Minibinder variants against a Lacticaseibacillus HTH marR-type domain-containing protein

Target sequence: MGNATSDDHIELFGQLFATLAQGLMQNLSIEEIGLTPQQIMTLIMVYSHPGITMSNLAELMGTTAPQLTRTIAALEAQNFVKRVHNPDNRRQVLVMRTKAGDLVAEAHMRKVQTRINQRLSGLSATDHDQLNEAMQTAIHLFAKVGIVRMDSPHDSHPSN

Starting binder: MTDYEELVAAGVRILAALLYLQNNPGADDSEESDEKRLRAIDFFYDGIVTAMRAARRIRRERQ

Modelled complex:
């Protein structure tokens, strides 16, 4: 009963969530709109982080600057994003949302919710309740031990 | 925060977003409800991106 046991648990849960994230990404990847998975993910991140710098977006996405530049150029050619210089630091390039990009991002995100519901539709009402309770319990316990800062489980939605 | 701690925190954010979306499937067409669902999906994607970035760093360190 020591620090090694605690470290083993965090590594186990980390690996579990890495596997979960990879599976979710693969199952929610592009099926519409004619955008590659990289392009749609980048568009969603710009939607979520308006005015993000190219530098910070590359870091967020875990990609190289040249790779991000190609992705952003493709999105900009479709008028889904726009690059502008930061007025307070003209060496920084900001990635701005466009109305067309917002509509595509929002439509895609609604399709993602529908896809999640469809994938879970094979579960019985009892299975849904069990999954719901398991997720609530996990969120509560990780918040209780201070790994995350979350609203109460009864709130059940992300806060800003 | 260690890369493993970042992964777990991101994973819990993914779970919170999924829980919200499961309990709020969009039967209510109110503007406020739509905005909250979109923010939950935003949170979900942030969690996924963060988790995968941390996982890549861990794999590189193991090599």
């Amino acid at each position: 009963m020591g620090n090694a046991t605690s470290d083993d648990h965090i590594e186990l849960f980390g690996q579990l969530f890495a596997t979960l994230a990879q599976g979710l990404m693969q199952n929610l990847s592009i099926e519409e709109i004619g955008l590659t998975p990289q392009q749609i993910m980048t568009l969603i991140m710009v939607y979520s982080h308006p005015g993000i710098t190219m530098s910070n977006l590359a870091e967020l996405m875990g990609t190289t600057a040249p790779q991000l530049t190609r992705t952003i150029a493709a999105l900009e050619a479709q008028n889904f994003v726009k690059r502008v210089h930061n007025p307070d630091n003209r060496r920084q390039v900001l990635v701005m949302r466009t109305k067309a990009g917002d509509l595509v991002a929002e439509a895609h995100m609604r399709k993602v919710q529908t896809r999640i519901n469809q994938r879970l539709s094979g579960l019985s009402a009892t299975d849904h309740d069990q999954l719901n309770e398991a997720m609530q319990t996990a969120i509560h316990l990780f918040a209780k031990v201070g790994i995350v800062r979350m609203d109460s489980p009864h709130d059940s939605h992300p806060s800003n | 925060m260690t890369d493993y701690e970042e992964l777990v925190a991101a994973g819990v954010r993914i779970l919170a977003a999924l829980l919200y979306l499961q309990n709020n499937p969009g039967a209510d067409d109110s503007e406020e409800s739509d905005e909250k669902r979109l923010r939950a999906i935003d949170f979900f994607y942030d969690g996924i991106v963060t988790a995968m970035r941390a996982a890549r760093r861990i794999r590189r360190e193991r090599q």

Every structure and effect described here comes from a prediction model, and none was measured in a binding experiment.

Variant 1. M52R changes a methionine in the binder's second helix that rests against target M25. Predicted binding is essentially unchanged, so the starting design remains the incumbent, the best so far. The arginine keeps M25 and reaches target M41, which binder Y45 stops touching. Its long aliphatic stem probably stands in for methionine.

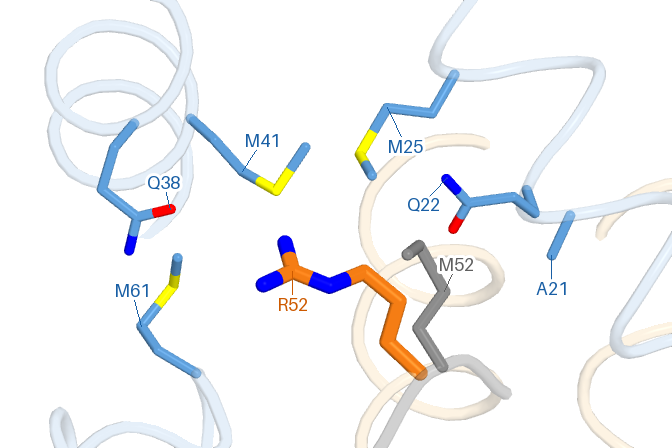
M52R near target M25 and M41, with the old side chain gray, the new one orange and target residues blue. These views use one predicted model apiece and draw its polar contacts as dashes; the discussion ignores those that don't recur across predictions.

Variant 2. L19I and Y20R alter neighbors in the first helix. L19 packs against target N132, M135 and Q136, while Y20 has no lasting partner. The score does not separate this variant from the incumbent, which stays. I19 holds M135 and Q136 but loses N132, and R20 finds no partner either. A similarly sized hydrophobe seems acceptable at 19.

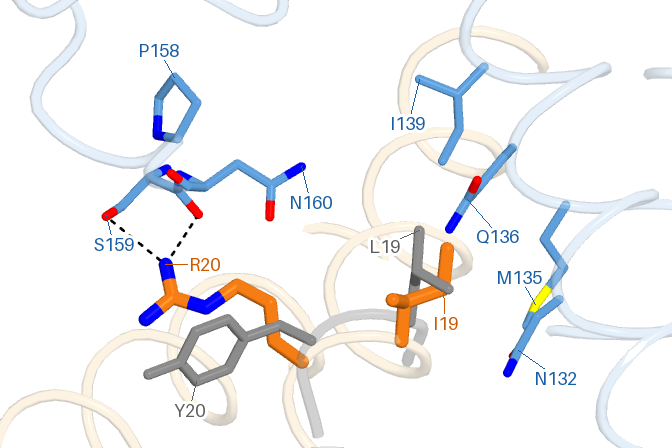
L19I and Y20R, with target N132, M135 and Q136.

Variant 3. V8P replaces a first-helix valine nestled among target I10, F13, F17 and F142, and R56N replaces a second-helix arginine that hydrogen-bonds to the backbone of target M61. The pair is predicted to weaken binding and is dropped. The model cannot place this binder reliably, so its contacts are unknown. Proline may disrupt the helix and asparagine may be too short to reach M61, but neither explanation is tested alone.

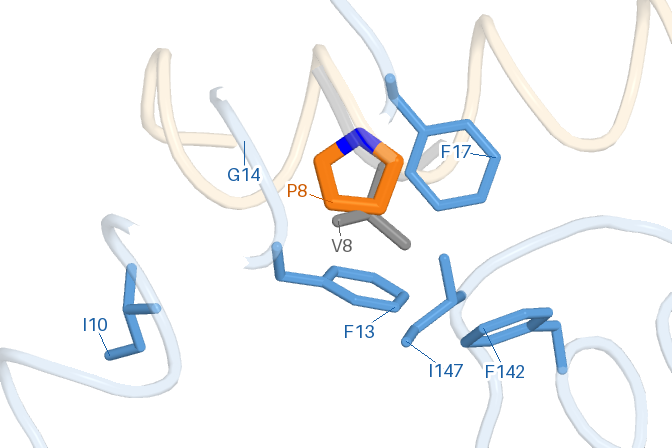
V8P, with target I10, F13, F17 and F142.

Variant 4. R39K swaps a second-helix residue that makes no persistent contact with the target. The variant is predicted to bind about as well as the incumbent and is not kept. The lysine only grazes target H157. Trading one positive charge for another away from the main interface plausibly matters little.

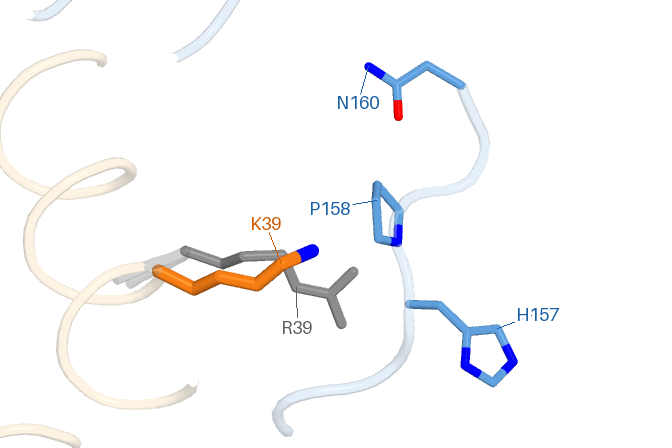
R39K, with target H157, P158 and N160.

Variant 5. I41T changes a second-helix isoleucine lying against target M109. This variant is far superior by the score and becomes the incumbent. T41 keeps M109 and adds both packing and a hydrogen bond with target Q113. Nearby, binder D34 forms a salt bridge with target R110 and the backbone of binder R37 bonds to Q113, while binder I48 gains target L24. Threonine offers a methyl group to the methionine and a hydroxyl to the glutamine, and its smaller size may let the helix settle closer.

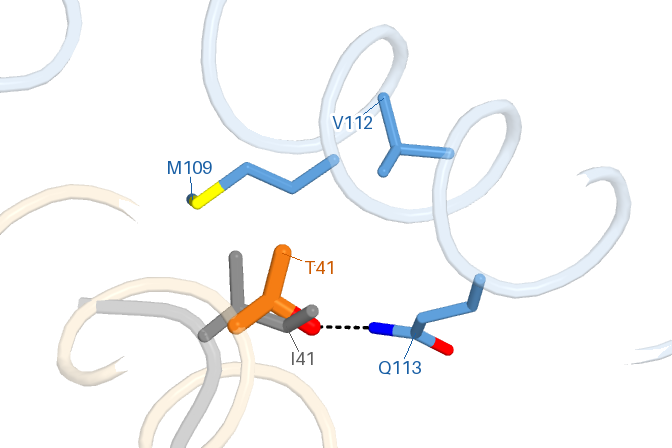
I41T, with target M109, V112 and Q113.

Variant 6. L19Y and L38Q replace a leucine in each helix. L19 touches target N132, M135 and Q136, and L38 lies across target E106, M109 and R110. The result is predicted to bind worse, so the incumbent stands. Y19 retains its neighbors and adds a hydrogen bond to Q136, but Q38 only brushes target Y47 and M109. Binder D34 and R37 lose their links to R110 and Q113. Weaker hydrophobic support at 38 is a plausible cause, though the tyrosine may contribute.

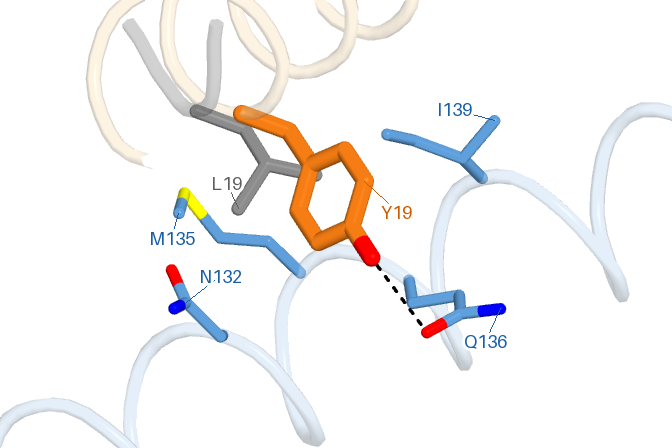
L19Y, with target N132, M135, Q136 and I139.

Variant 7. A16R and T50R put an arginine into each helix. A16 makes only glancing contact with target I139 and P158, and T50 has no regular partner. Together they are predicted to strengthen binding, and both enter the incumbent. R16 packs against I139 and hydrogen-bonds to the backbone of target R149, while R50 reaches target L60. Binder Y45 also gains packing against target H108. Long side chains appear to reach hydrophobic surface that the short ones missed, although the share of each swap is unknown.

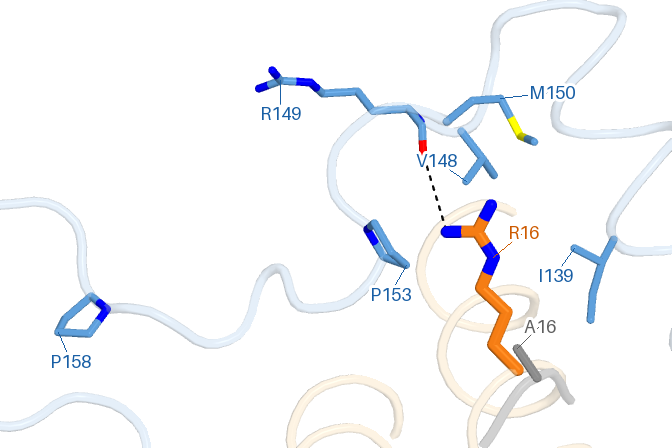
A16R, with target I139, V148, R149 and M150.

Variant 8. L19H changes the leucine against target N132, M135 and Q136, and R37N changes the second-helix residue whose backbone bonds to target Q113. By the score the variant is inferior, and it is set aside. H19 keeps the packing and hydrogen-bonds to N132 and Q136, while N37 touches Q113 without the backbone bond. That loss, or the cost of taking a polar ring out of water, may outweigh the new bonds.

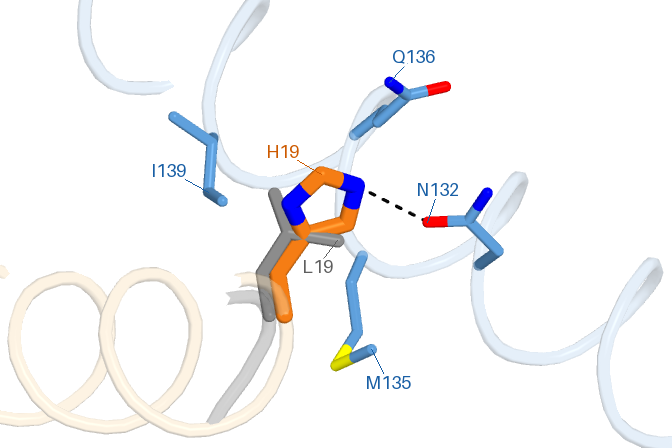
L19H, with target N132, M135 and Q136.

Variant 9. A51L enlarges a second-helix alanine that just skims target A21. Binding is predicted to weaken, and the alanine stays. L51 now packs against A21, and binder L7 and M52 gain target F17 and M41 respectively, but binder F44 loses target L24. The contacts do not clearly explain the decline. The leucine may crowd a tight space and shift the helices.

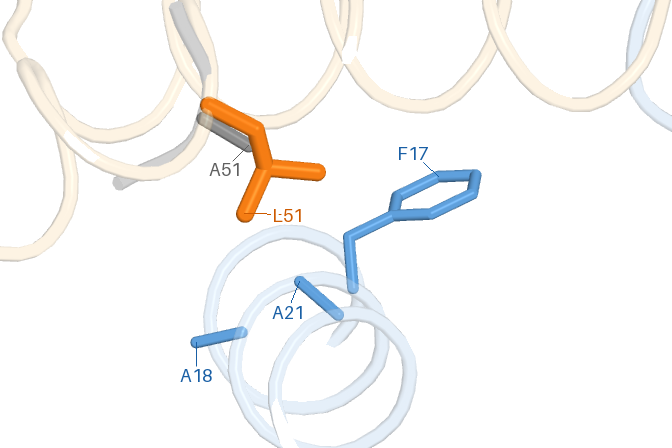
A51L, with target F17, A18 and A21.

Variant 10. P25Y alters a loop proline whose backbone bonds to target N117. T41D replaces the threonine that packs against target M109, V112 and Q113 and hydrogen-bonds to Q113. This variant is predicted to bind far worse and is discarded. Y25 touches N117 without the bond, and D41 retains only M109. The links from binder D34 to target R110 and from binder R37 to Q113 disappear too. A carboxylate probably suits this partly hydrophobic site poorly, and removing the proline may also loosen the loop.

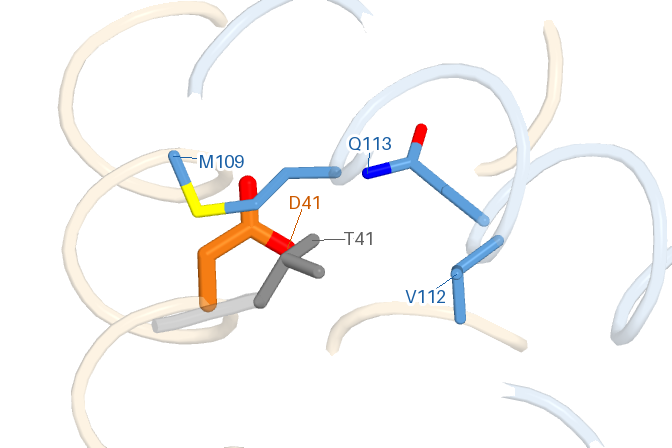
T41D, with target M109, V112 and Q113.

Variant 11. T41W and D46Y introduce aromatic rings into the second helix. T41 sits against target M109, V112 and Q113, while D46 lightly touches target M45, H49, L60 and D155. The incumbent is retained, as the variant is inferior by the score. W41 keeps the packing but not the hydrogen bond to Q113, and Y46 packs against M45 and L60. In the first helix, binder Q22 loses target L120 and H128, and binder N23 loses its bond to target N132. The added bulk may tilt the binder away from that patch.

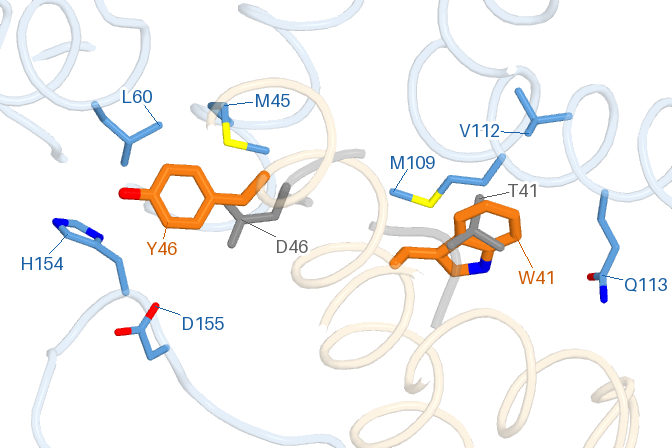
T41W and D46Y, with target M45, L60, M109, V112 and Q113.

Variant 12. A27K changes a loop alanine with no consistent target contact. Predicted binding neither rises nor falls appreciably, and the incumbent stays. The lysine is also out of contact, presumably facing solvent.

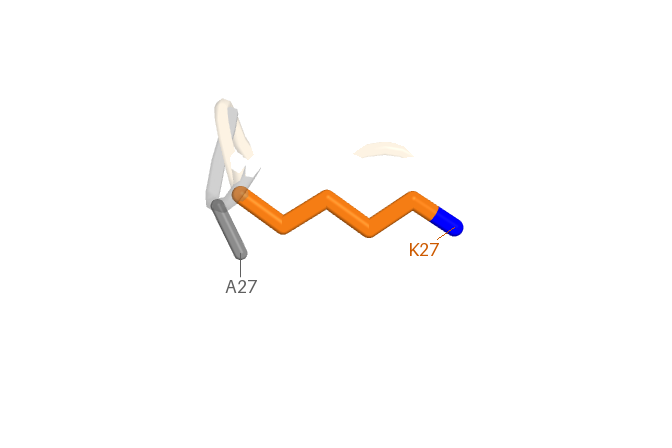
A27K, with no target residue near enough to be drawn.

Variant 13. R37H and I48W both fall in the second helix. The backbone of R37 bonds to target Q113, and I48 fits against target A21, L24 and M25. The swaps are predicted to weaken binding greatly, and neither is kept. H37 touches Q113 without the bond. W48 hydrogen-bonds to the backbone of A21, keeps M25 and reaches target M41, but gives up L24. Binder Y45 also loses its packing against target H108. Tryptophan may be too large here, although the change at 37 could share the blame.

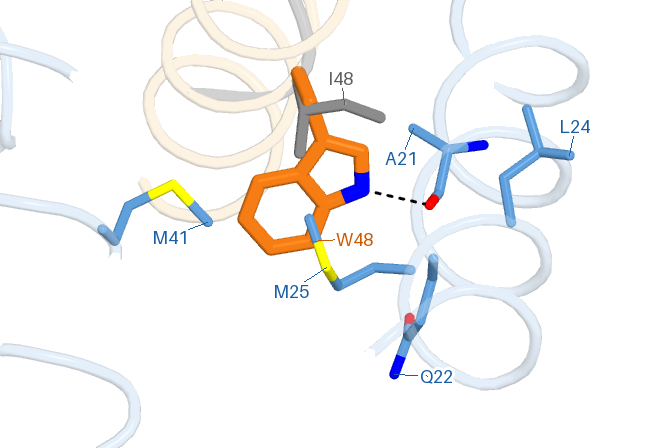
I48W, with target A21, L24, M25 and M41.

Variant 14. Q22M, A27K and D46E arrive together. Q22, in the first helix, packs against target L120 and bonds to the backbone of target H128. A27 has no partner, and D46 only skirts target M45, H49, L60 and D155. The variant is predicted to bind better and takes over as the incumbent, with all three swaps. M22 trades the hydrogen bond for packing against target L120, H128, L131, N132 and M135, a largely hydrophobic pocket suited to a flexible nonpolar chain. The longer E46 packs against M45 and L60 and hydrogen-bonds to H49. K27 touches nothing and was neutral alone, so the gain probably comes from M22, E46 or both.

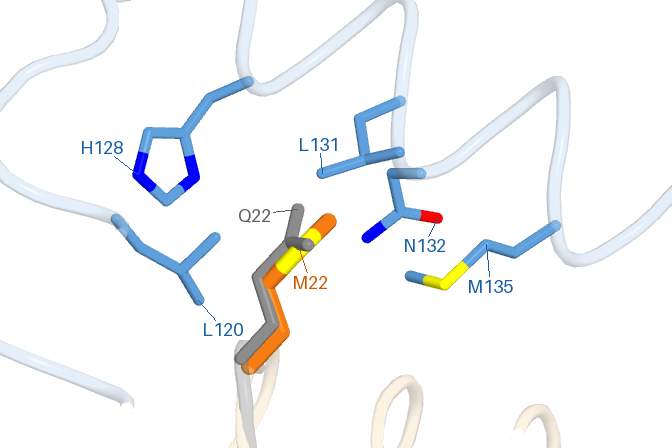
Q22M, with target L120, H128, L131, N132 and M135.

Variant 15. Y20F in the first helix joins M52R and E61A in the second, and none of the old residues has a stable target contact in the incumbent. The score is level, so nothing is carried forward. R52 reaches target M41, F20 and A61 stay clear of the target, and binder M22 loses target H128. These positions seem peripheral enough to tolerate the changes.

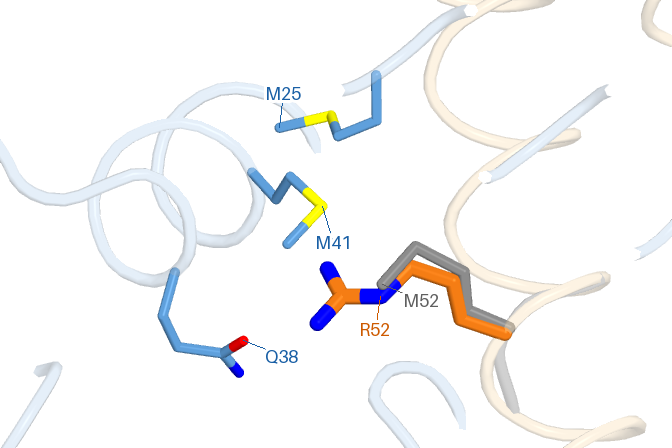
M52R, with target M25, Q38 and M41.

Variant 16. Y4Q replaces a tyrosine near the start of the first helix that leans on target I10 and E11, and Y20F alters one with no partner. The variant is predicted to bind much like the incumbent, which remains. Q4 keeps both neighbors and F20 gains none, suggesting that position 4 does not need an aromatic ring.

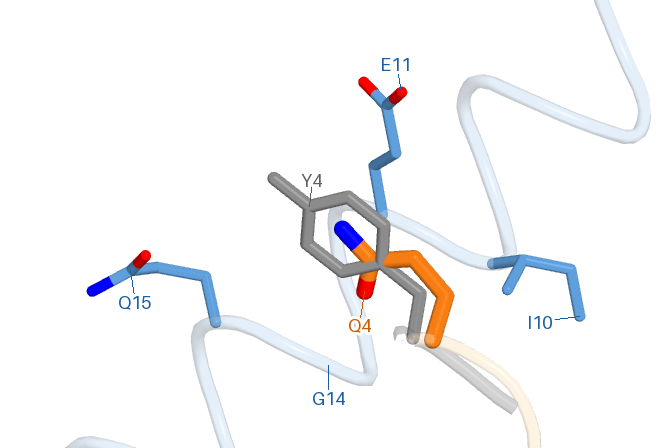
Y4Q, with target I10 and E11.

Variant 17. L21V shortens a first-helix leucine in marginal contact with target Q113, I116 and N117. I48S replaces the isoleucine against target M25. The pair is far inferior by the score and is rejected. V21 packs against I116 and S48 still touches M25, so the contacts alone say little about the drop. Serine probably buries much less hydrophobic surface, and valine is less favorable in a helix than leucine. Either could matter.

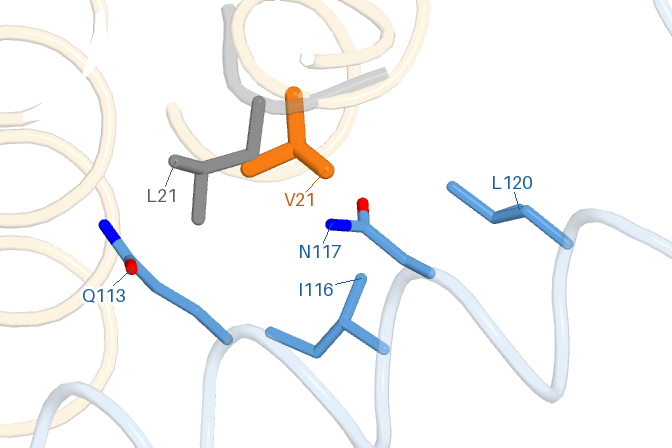
L21V, with target Q113, I116, N117 and L120.

Variant 18. Y4Q and Y20F return alongside the loop swap G26N. Y4 touches target I10 and E11, while Y20 and G26 have no firm contacts. There is no clear change in predicted binding, and the incumbent holds. Q4 keeps only E11, F20 remains free, and N26 grazes target N117. Again, the ring at 4 appears dispensable.

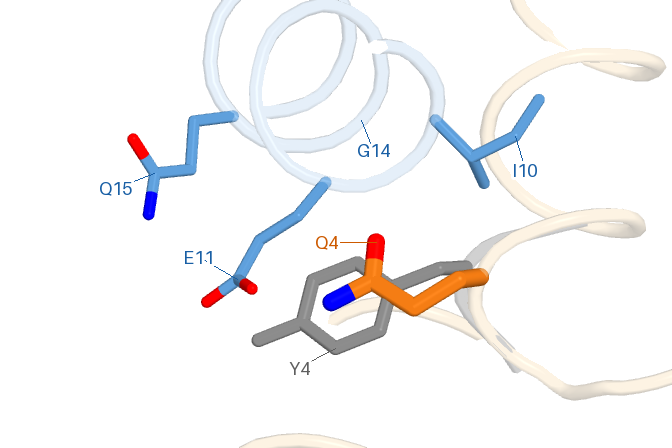
Y4Q, with target I10, E11, G14 and Q15.

Variant 19. Y20F comes with the second-helix swaps S33N and V49I. Only V49 has regular partners, namely target M41, M45, L60 and M61. The variant ties with the incumbent by the score and is not adopted. I49 keeps the methionines but loses L60, F20 touches target H154, and N33 makes no contact. The flexible methionines probably absorb the extra carbon without benefiting from it.

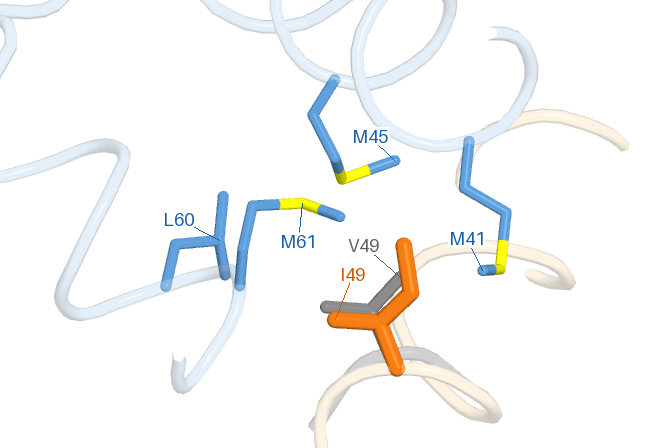
V49I, with target M41, M45, L60 and M61.

The best design overall is variant 14, which carries A16R, Q22M, A27K, I41T, D46E and T50R. It is predicted to bind far better than the starting binder, with a confidently modelled interface.

Final binder: MTDYEELVAAGVRILRALLYLMNNPGKDDSEESDEKRLRATDFFYEGIVRAMRAARRIRRERQ

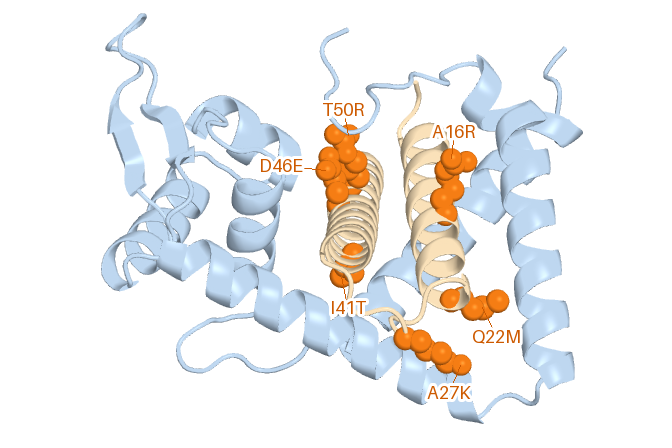
The final complex, with the target pale blue, the binder pale orange and the side chains that differ from the start as orange spheres.

The predictions favor two helices that cover the target's hydrophobic surface, with polar groups at its margins. On the binder's first helix, V8, V12 and L15 cover the patch around target F17, I139 and F142. Position 19 suits leucine or isoleucine against target M135, and methionine at 22 fills the pocket by target L120 and L131. On the second helix, L38 lies against target M109, F44 against L24 and L28, Y45 against M41 and H108, I48 against M25, and V49 against M45 and M61. Several of these binder residues were never varied, so their roles rest on modelled contacts alone.

The clearest preference is for threonine at binder position 41, small and able to hydrogen-bond to target Q113. It is accompanied by the D34 salt bridge to target R110 and the R37 backbone bond to Q113. Long charged side chains are favored at the rim, with arginine at 16 and 50 and glutamate at 46, though each was tested only in combination. Binder R53 and R56 bond to the target backbone around L60 and M61. Positions 4, 20, 27, 39 and 52 tolerate the swaps tried.

The predictions argue against enlarging A51 to leucine. With less certainty, because the swaps came in pairs, they also disfavor aspartate or tryptophan at 41, serine or tryptophan at 48, polar rings at 19, proline at 8, and replacing R37 or L38. Extra hydrogen bonds appear in several inferior variants, so a new bond seems most useful when the surrounding fit is preserved.